# A helical minibinder against a bacterial PemK/MazF-family toxin

The surface covered by the binder combined a greasy patch with a charged rim. Leu7, Ile20, Pro22, Leu59, Leu60, Leu79 and Leu82 of the target formed the patch; Lys19, Arg21, Arg37, Lys61 and Arg80 supplied positive charge around it, and Thr39, Ser40 and Val41 lay along one side. The target was a bacterial type II toxin of the PemK/MazF family, whose members are typically RNA-cleaving enzymes held in check by a partner antitoxin.

Target sequence: MFGEIFLCEFPFTSGRTSKIRPALTLFDLRRDAIICRVTSVLHNGPLDVRLDDWASAGLLKASVARVDRIITAEKKIFLRRLGVLSASDKEAIRNTWNTNMKL

The binder was a 75-residue minibinder. Its first helix supplied nearly all the contacts, with Trp12 in the greasy patch and acidic residues facing the basic rim. Glu43, on the second helix, formed a salt bridge with target Lys61.

Starting design, the first template: SAAELEKLLAQWLLDQYFEEMDEESKDATPEELVEFFRKAVKEVVGNTSFSEESKEYIREELEEYLNAVLKRKAQ

Computed backbone of the complex, before any changes:
Amino acid sequence: MFGEIFLCEFPFTSGRTSKIRPALTLFDLRRDAIICRVTSVLHNGPLDVRLDDWASAGLLKASVARVDRIITAEKKIFLRRLGVLSASDKEAIRNTWNTNMKL
Amino acid sequence: SAAELEKLLAQWLLDQYFEEMDEESKDATPEELVEFFRKAVKEVVGNTSFSEESKEYIREELEEYLNAVLKRKAQ
């Protein structure tokens, strides 16, 4: 569901160790989901959204959703549901998507 | 299990610090990176959700990563 935060295990392509990272679900596709990267590195690009209510969403520290860092992933990589974005953080994501992700 | 969950959370925390340290290393002096490490370790030590074994593991991994980053910058 849009706005859910999952802790994911990303299979490693360049090394020997998987990465454990949170991801934001943008679109639920049943067996798959379109997700974007969530990081504690506080990037400030045009498609980076600061998550004001990161703690209530289950994150460990101040975080940014990188809306342009998108993948389609099988849900089998979802290890734990951490929570869901607040209504205001969801609106910020929606606005950033709708403003910038036009062809 | 509880032990498996703690390991997962420890790996998540490490991956966050590694990513942050990589980003810091772009512009930081070696002294600033050592300070980043010191602050990260202080956060880890103060976390009551982790066993002392996990805290020591995290600290050791962070220190090893710091040393690798510092070596790259010196090249």
């Amino acid at each position: 569901m849009f706005g859910e935060i999952f802790l994911c295990e990303f299979p490693f392509t360049s090394g020997r160790t998987s990465k454990i990272r949170p991801a934001l679900t943008l679109f639920d596709l049943r067996r798959d989901a379109i997700i974007c990267r969530v990081t504690s590195v506080l990037h400030n690009g045009p498609l980076d959204v600061r998550l004001d209510d990161w703690a209530s969403a289950g994150l460990l520290k101040a975080s940014v959703a990188r809306v342009d860092r998108i993948i389609t992933a099988e849900k089998k990589i979802f290890l734990r549901r951490l929570g869901v974005l607040s209504a205001s953080d969801k609106e910020a994501i929606r606005n950033t998507w709708n403003t910038n992700m036009k062809l | 299990s509880a032990a498996e969950l703690e390991k997962l959370l420890a790996q998540w925390l490490l991956d966050q610090y590694f990513e942050e340290m990589d980003e810091e290393s772009k512009d930081a002096t070696p002294e600033e990176l050592v300070e980043f490490f010191r602050k990260a370790v202080k956060e880890v030590v103060g976390n009551t959700s982790f066993s002392e074994e996990s805290k020591e593991y995290i600290r050791e991994e962070l220190e090893e990563y710091l040393n690798a980053v510092l070596k790259r910058k010196a090249q």

Structures and binding outcomes alike were calculated; none was measured in an experiment.

## 1. Glu23Trp/Tyr65His

The candidate carrying Glu23Trp and Tyr65His was a better predicted binder than the starting design, and it became the template. On the first helix, Glu23 had rested against target Val41; Trp23 kept that contact and added target His43. Residue 65, on the third helix, had no steady contact in either form. The wider aromatic surface of Trp probably suited this edge, although the two edits were not separated. Binder Glu19 lost its salt bridge with target Arg37.

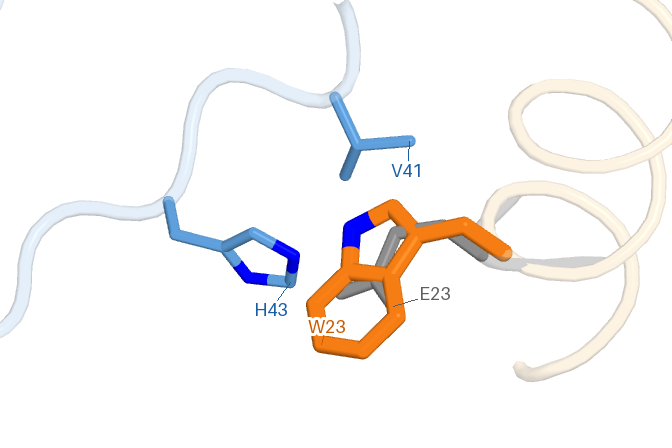
Close-up of Glu23Trp, with the old side chain in gray, the new one in orange and target residues Val41 and His43 in blue. In every panel, a dashed line is a polar contact in that particular model; the discussion ignores those that don't recur across predictions.

## 2. Trp12Tyr/Glu61Arg

Trp12Tyr and Glu61Arg were introduced together, and predicted affinity increased greatly; this candidate became the template. Trp12 had filled the patch formed by target Leu7, Ile20, Pro22, Leu59, Leu60 and Leu82. Tyr12 touched fewer of these residues, keeping Leu7, Pro22, Leu60 and Leu82, but its side chain gained a hydrogen bond to the backbone of Leu60. That polar link within a greasy site may explain much of the gain. Residue 61 of the binder touched nothing before or after, so its share remained unknown. Nearby, binder Gln16 exchanged its contact with target Lys61 for a hydrogen bond to the backbone of Ser40.

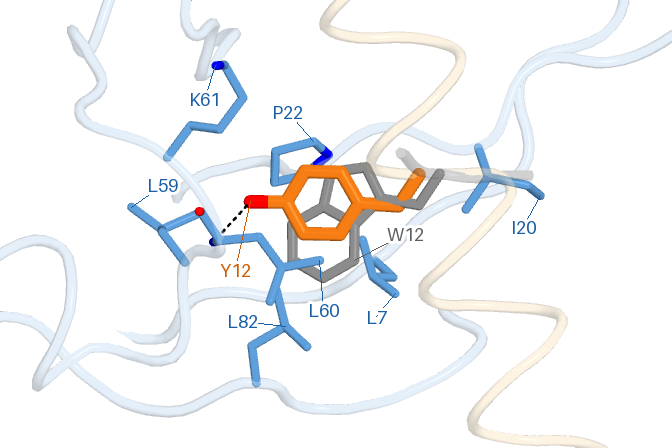
Close-up of Trp12Tyr among target residues Leu7, Ile20, Pro22, Leu59, Leu60, Lys61 and Leu82.

## 3. Gln11Trp/Tyr12Phe

With Gln11Trp and Tyr12Phe, the candidate was far less likely to bind, by the model, and the template stood. Trp11 still lay against target Ile20, as Gln11 had. Phe12 kept all four greasy neighbors of Tyr12 but not the hydrogen bond to Leu60, since Phe has no hydroxyl group. That loss is a plausible contributor, though the bulkier residue 11 could also have mattered. Binder Gln16 lost its hydrogen bond to the Ser40 backbone as well.

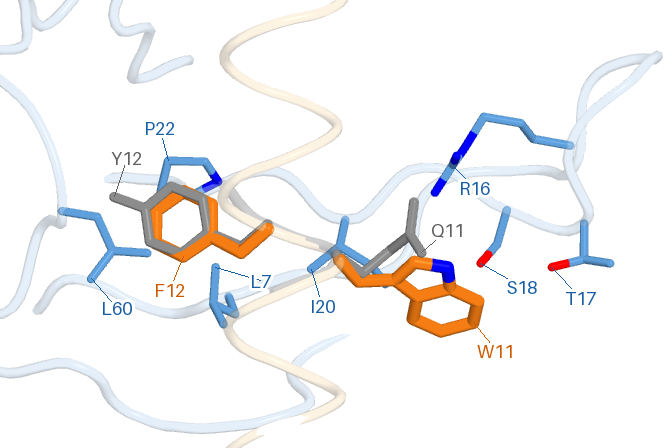
Close-up of Tyr12Phe and Gln11Trp near target residues Leu7, Arg16, Thr17, Ser18, Ile20, Pro22 and Leu60.

## 4. Gln16Tyr/Glu19Gln/Trp23Met

Gln16Tyr, Glu19Gln and Trp23Met were combined in a candidate predicted to be strongly deleterious, so the template was retained. In the template, Gln16 hydrogen-bonded to target Ser40, Glu19 paired with Arg21 and hydrogen-bonded to Thr39, and Trp23 covered Val41 and His43. The model gave no dependable placement for the replacements. Three contact residues changed at once, including the loss of a negative charge facing Arg21, and the blame could not be divided among them.

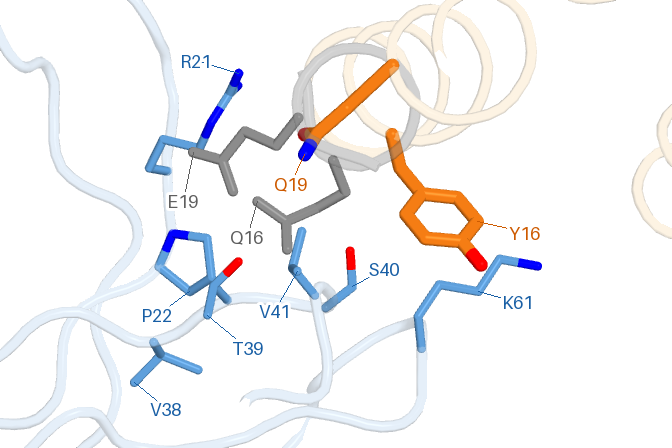
Close-up of Gln16Tyr and Glu19Gln near target residues Arg21, Pro22, Val38, Thr39, Ser40, Val41 and Lys61.

## 5. Glu19Ala/Glu20Phe

The edits Glu19Ala and Glu20Phe were predicted to diminish binding severely, and the template was unchanged. Glu19 had bridged to target Arg21 and hydrogen-bonded to Thr39, while Glu20 had bridged to Lys61 and hydrogen-bonded to Ser40. Ala19 and Phe20 each kept only a slight contact with Val41. The likely reason is that two negative charges facing a basic surface were replaced by side chains unable to form these bonds.

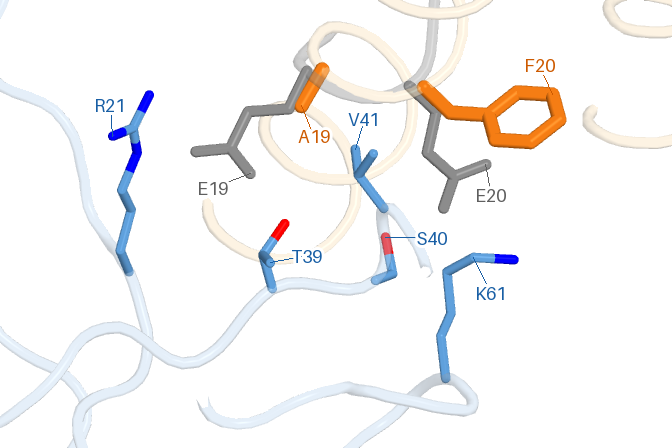
Close-up of Glu20Phe and Glu19Ala with target residues Arg21, Thr39, Ser40, Val41 and Lys61.

## 6. Leu9His/Gln11Glu/Glu19Gln

Leu9His, Gln11Glu and Glu19Gln together gave a much poorer predicted binder, leaving the template in place. Leu9 had sat against target Leu60, and Gln11 against Ile20; His9 and Glu11 made only marginal contact there. Gln19 lost the salt bridge with Arg21, although binder Asp15 formed one in its place. Placing more polar side chains beside greasy Leu60 and Ile20 may have cost affinity, but the edits were not tested singly.

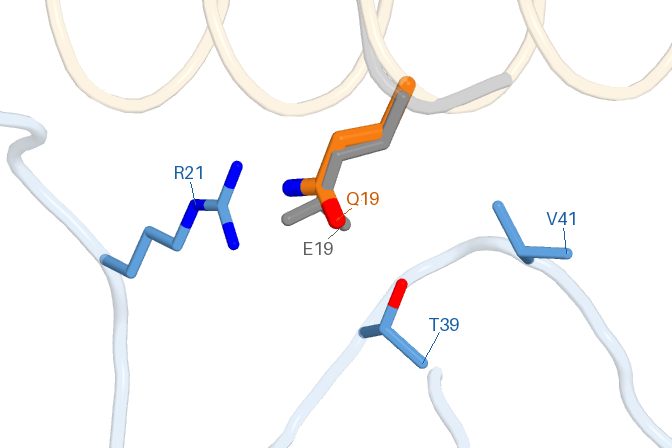
Close-up of Glu19Gln beside target residues Arg21, Thr39 and Val41.

## 7. Glu19Asp/Glu20Tyr

Glu19Asp and Glu20Tyr formed a candidate whose predicted affinity decreased sharply; the template was kept. Asp19 still carried a negative charge and formed salt bridges with target Lys19 and Arg21. Tyr20, by contrast, lost the salt bridge with Lys61 and the hydrogen bond to Ser40, retaining a faint contact with Val41. The uncharged Tyr could not replace the pairing with Lys61, which probably weighed on the result.

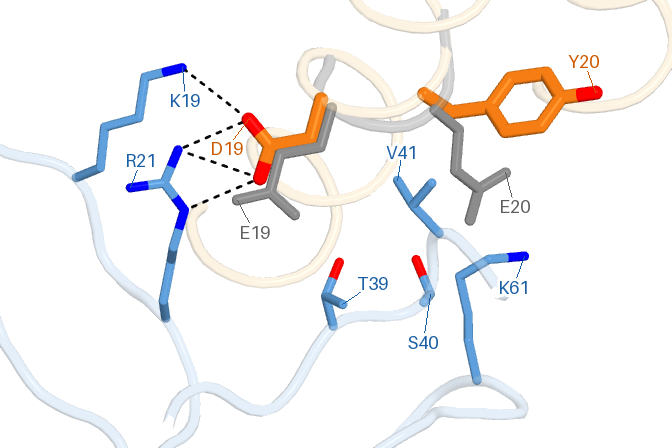
Close-up of Glu19Asp and Glu20Tyr near target residues Lys19, Arg21, Thr39, Ser40, Val41 and Lys61.

## 8. Tyr12Phe/Tyr17Glu

For Tyr12Phe with Tyr17Glu, the model expected far weaker binding, and the template did not change. Tyr12 had joined the greasy patch to the Leu60 backbone, and Tyr17 had lain against target Lys61. Neither new side chain could be placed reliably. Phe12 lacked the hydroxyl needed for the Leu60 bond, a possible part of the loss; the effect of Glu17 could not be told apart from it.

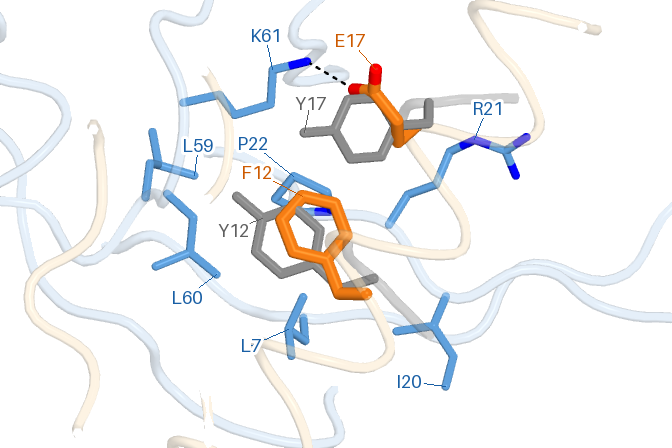
Close-up of Tyr12Phe and Tyr17Glu near target residues Leu7, Ile20, Arg21, Pro22, Leu59, Leu60 and Lys61.

## 9. Tyr12Phe/Gln16His

Tyr12Phe was next paired with Gln16His, and the candidate was predicted to be highly deleterious, so the template remained. The template's Gln16 had hydrogen-bonded to both the side chain and the backbone of target Ser40, next to the contacts of Tyr12. The predicted position of the edited residues was too uncertain to show what replaced these bonds. Loss of the Tyr hydroxyl again offered a partial explanation at most.

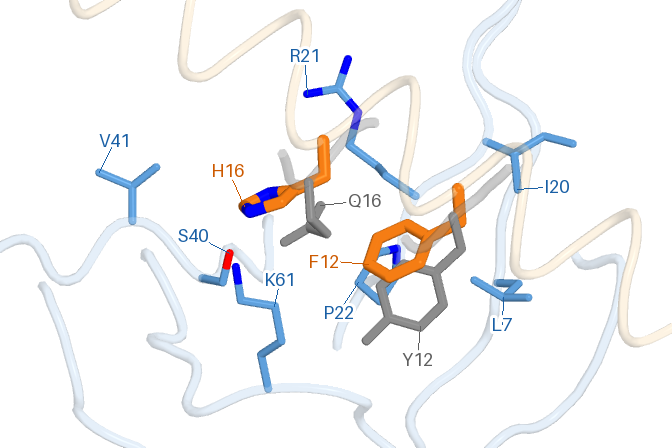
Close-up of Tyr12Phe and Gln16His near target residues Leu7, Ile20, Arg21, Pro22, Ser40, Val41 and Lys61.

## 10. Glu20Asp/Phe50Ser

Glu20Asp and Phe50Ser yielded a candidate much less likely to bind, by the model, and the template was not replaced. Glu20 had reached target Ser40, Val41 and Lys61, whereas Phe50, in a loop, had only grazed Leu60. No trustworthy arrangement emerged for either replacement. Asp keeps the negative charge on a shorter side chain, so reduced reach toward Lys61 is one possible reason.

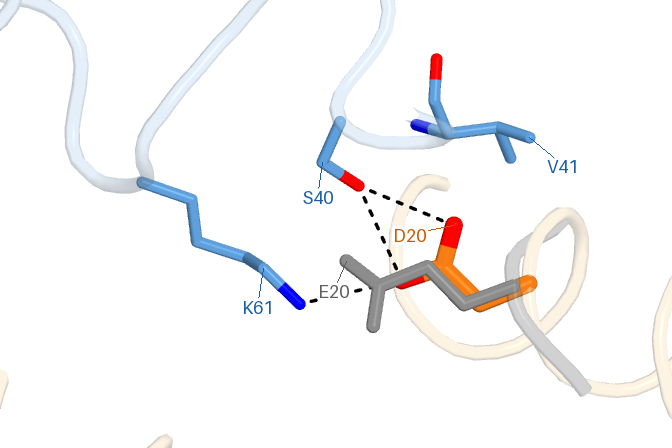
Close-up of Glu20Asp with target residues Ser40, Val41 and Lys61.

## 11. Leu13Asn/Glu19Phe/Glu20Asp

Leu13Asn, Glu19Phe and Glu20Asp were predicted to impair binding heavily, and the template carried on. Leu13 had covered target Leu60 and Lys61, Glu19 had paired with Arg21, and Glu20 had paired with Lys61. The new contacts could not be assigned with confidence. Phe19 removed a charge opposite Arg21, and Asn13 put a polar group where a greasy one had been; either could have contributed.

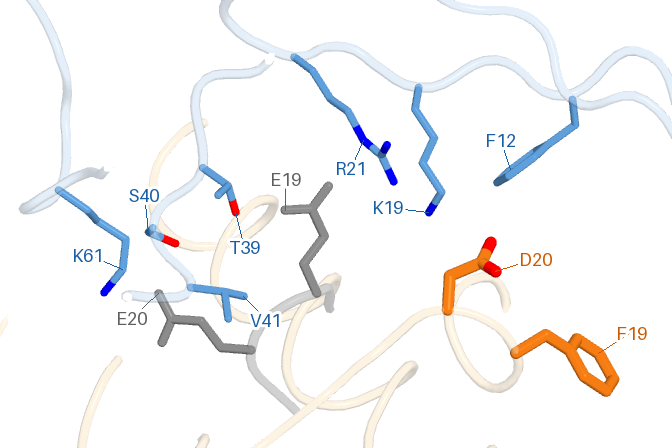
Close-up of Glu20Asp and Glu19Phe, the variant laid onto the earlier design's pose, with target residues Phe12, Lys19, Arg21, Thr39, Ser40, Val41 and Lys61.

## 12. Leu9Met/Gln16His

Leu9Met and Gln16His made a far poorer predicted binder, and the template was left as it was. Yet Met9 kept the contact with target Leu60 and added Leu82. His16 kept both hydrogen bonds to Ser40 and gained contacts with Pro22, Thr39 and Lys61. The contacts therefore did not explain the drop; a fuller list of neighbors did not bring higher predicted affinity.

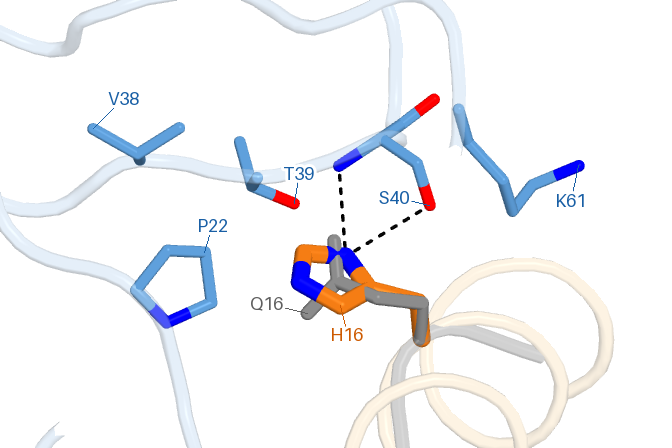
Close-up of Gln16His beside target residues Pro22, Val38, Thr39, Ser40 and Lys61.

## 13. Leu5Glu/Tyr12Pro

The pair Leu5Glu and Tyr12Pro caused a large fall in predicted affinity, and the template held. Leu5 had lain against target Arg80, and Tyr12 had occupied the greasy patch. Neither replacement had a reliable modelled position. Pro tends to disrupt the middle of a helix and offers no aromatic ring, which probably made it a poor substitute at position 12, whatever Glu5 contributed.

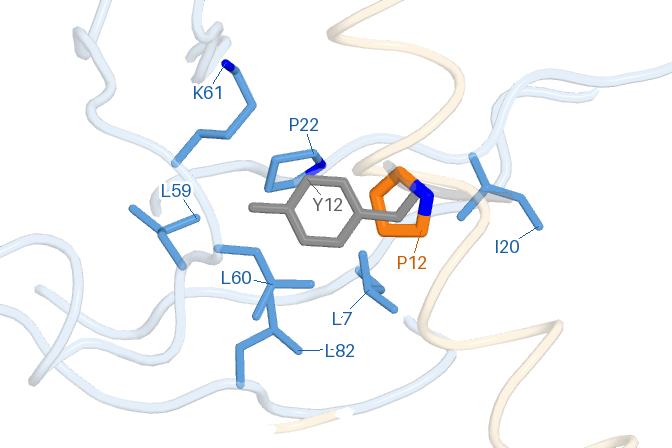
Close-up of Tyr12Pro near target residues Leu7, Ile20, Pro22, Leu59, Leu60, Lys61 and Leu82.

## 14. Leu5Arg/Tyr12Phe/Phe50Tyr

Leu5Arg, Tyr12Phe and Phe50Tyr were together predicted to be severely deleterious; the template persisted. None of the three new residues held a steady contact with the target, so those of Leu5 with Arg80 and of Tyr12 with the greasy patch were gone. Arg5 placed a positive charge near the like-charged Arg80, a plausible source of repulsion, but the separate effects were not resolved.

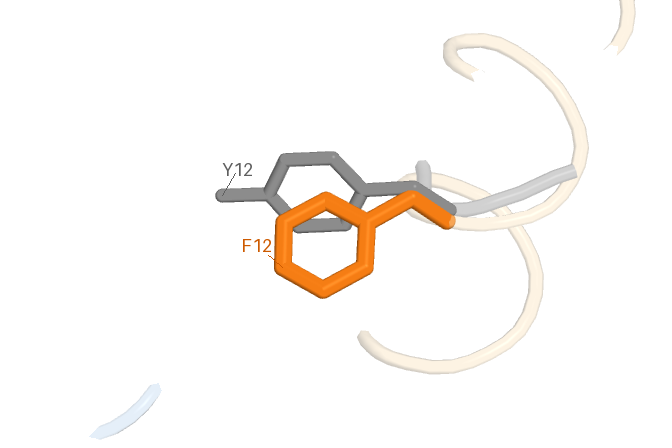
Close-up of Tyr12Phe, the old binder laid onto the new pose, with no target residue close enough to be drawn.

## 15. Glu19Asp/Glu24Ile

Glu19Asp and Glu24Ile were predicted to be neutral overall, and the template was kept. Asp19 exchanged the Thr39 hydrogen bond for salt bridges with target Lys19 and Arg21. Residue 24 had no steady contact in either form. Retaining a negative charge at position 19 probably preserved much of the attraction to the basic surface.

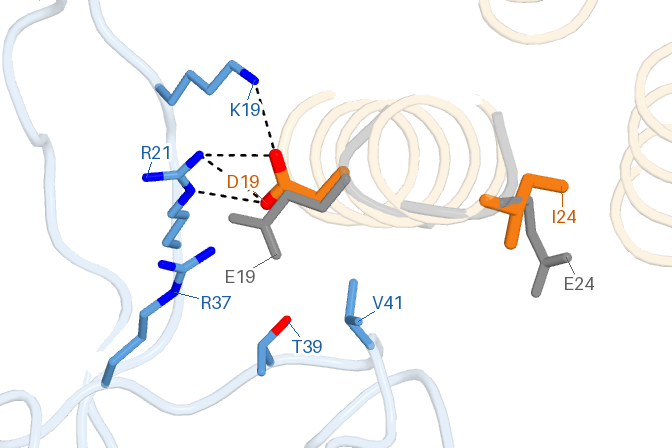
Close-up of Glu19Asp and Glu24Ile near target residues Lys19, Arg21, Arg37, Thr39 and Val41.

## 16. Leu9Asp/Glu19Gln/Ser49Lys

Leu9Asp, Glu19Gln and Ser49Lys were predicted to boost binding, and the candidate became the template. Leu9 had touched target Leu60; Asp9 instead formed a salt bridge with Arg80. Gln19 kept the hydrogen bond to Thr39 but gave up the salt bridge with Arg21, which binder Asp15 took over. Lys49, in a loop, had no steady contact. The gain plausibly came from opposite charges meeting at Arg80 while Arg21 stayed paired, though no edit was isolated.

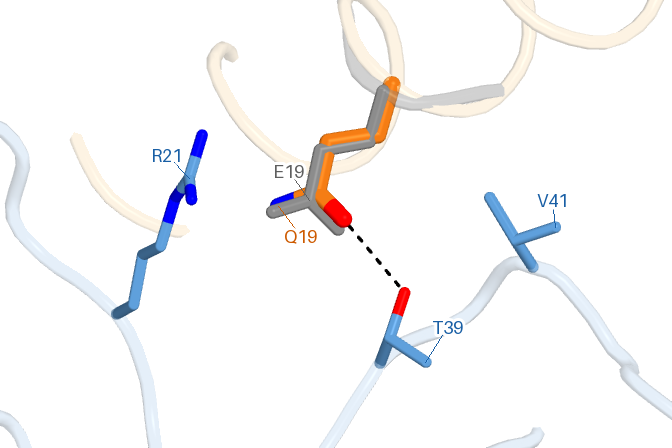
Close-up of Glu19Gln with target residues Arg21, Thr39 and Val41.

## The final design

The last template was the overall best, a far better predicted binder than the starting design. It combined Leu9Asp, Trp12Tyr, Glu19Gln, Glu23Trp, Ser49Lys, Glu61Arg and Tyr65His, and its interface was modelled with confidence.

Final sequence: SAAELEKLDAQYLLDQYFQEMDWESKDATPEELVEFFRKAVKEVVGNTKFSEESKEYIRERLEEHLNAVLKRKAQ

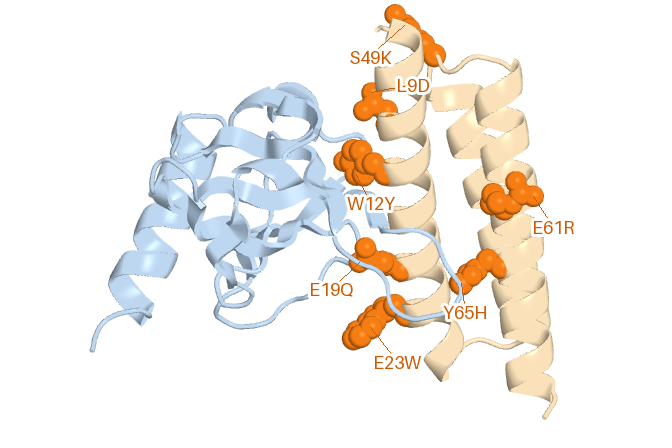
The whole final complex, with the target in pale blue, the binder in pale orange and the side chains that differ from the start as orange spheres.

## What this target wants from a binder

The predictions favored a first helix that filled the greasy patch and answered the basic rim with negative charge. Position 12 favored Tyr, which combined an aromatic ring with a hydrogen bond to the Leu60 backbone. Every candidate with Phe or Pro there fared far worse, always alongside other edits.

Position 20 favored Glu, which reached both Ser40 and Lys61; Asp, Phe and Tyr all appeared in much poorer candidates. Position 16 favored Gln against Ser40, although the failure with His was not explained by its contacts. Trp at position 23 suited Val41 and His43.

Position 19 depended on its surroundings. Asp was neutral in one pairing, and Gln succeeded only in the candidate that also carried Asp9, with Asp15 pairing with Arg21. Position 9 likewise accepted Asp opposite Arg80, while His and Met occurred in failed combinations.

The predictions advised against giving up the charges that face Lys61 and Arg21 without a replacement, and against placing positive charge beside Arg80. Leu at positions 5 and 13 was best left alone, with the caution that its replacements were never tested singly.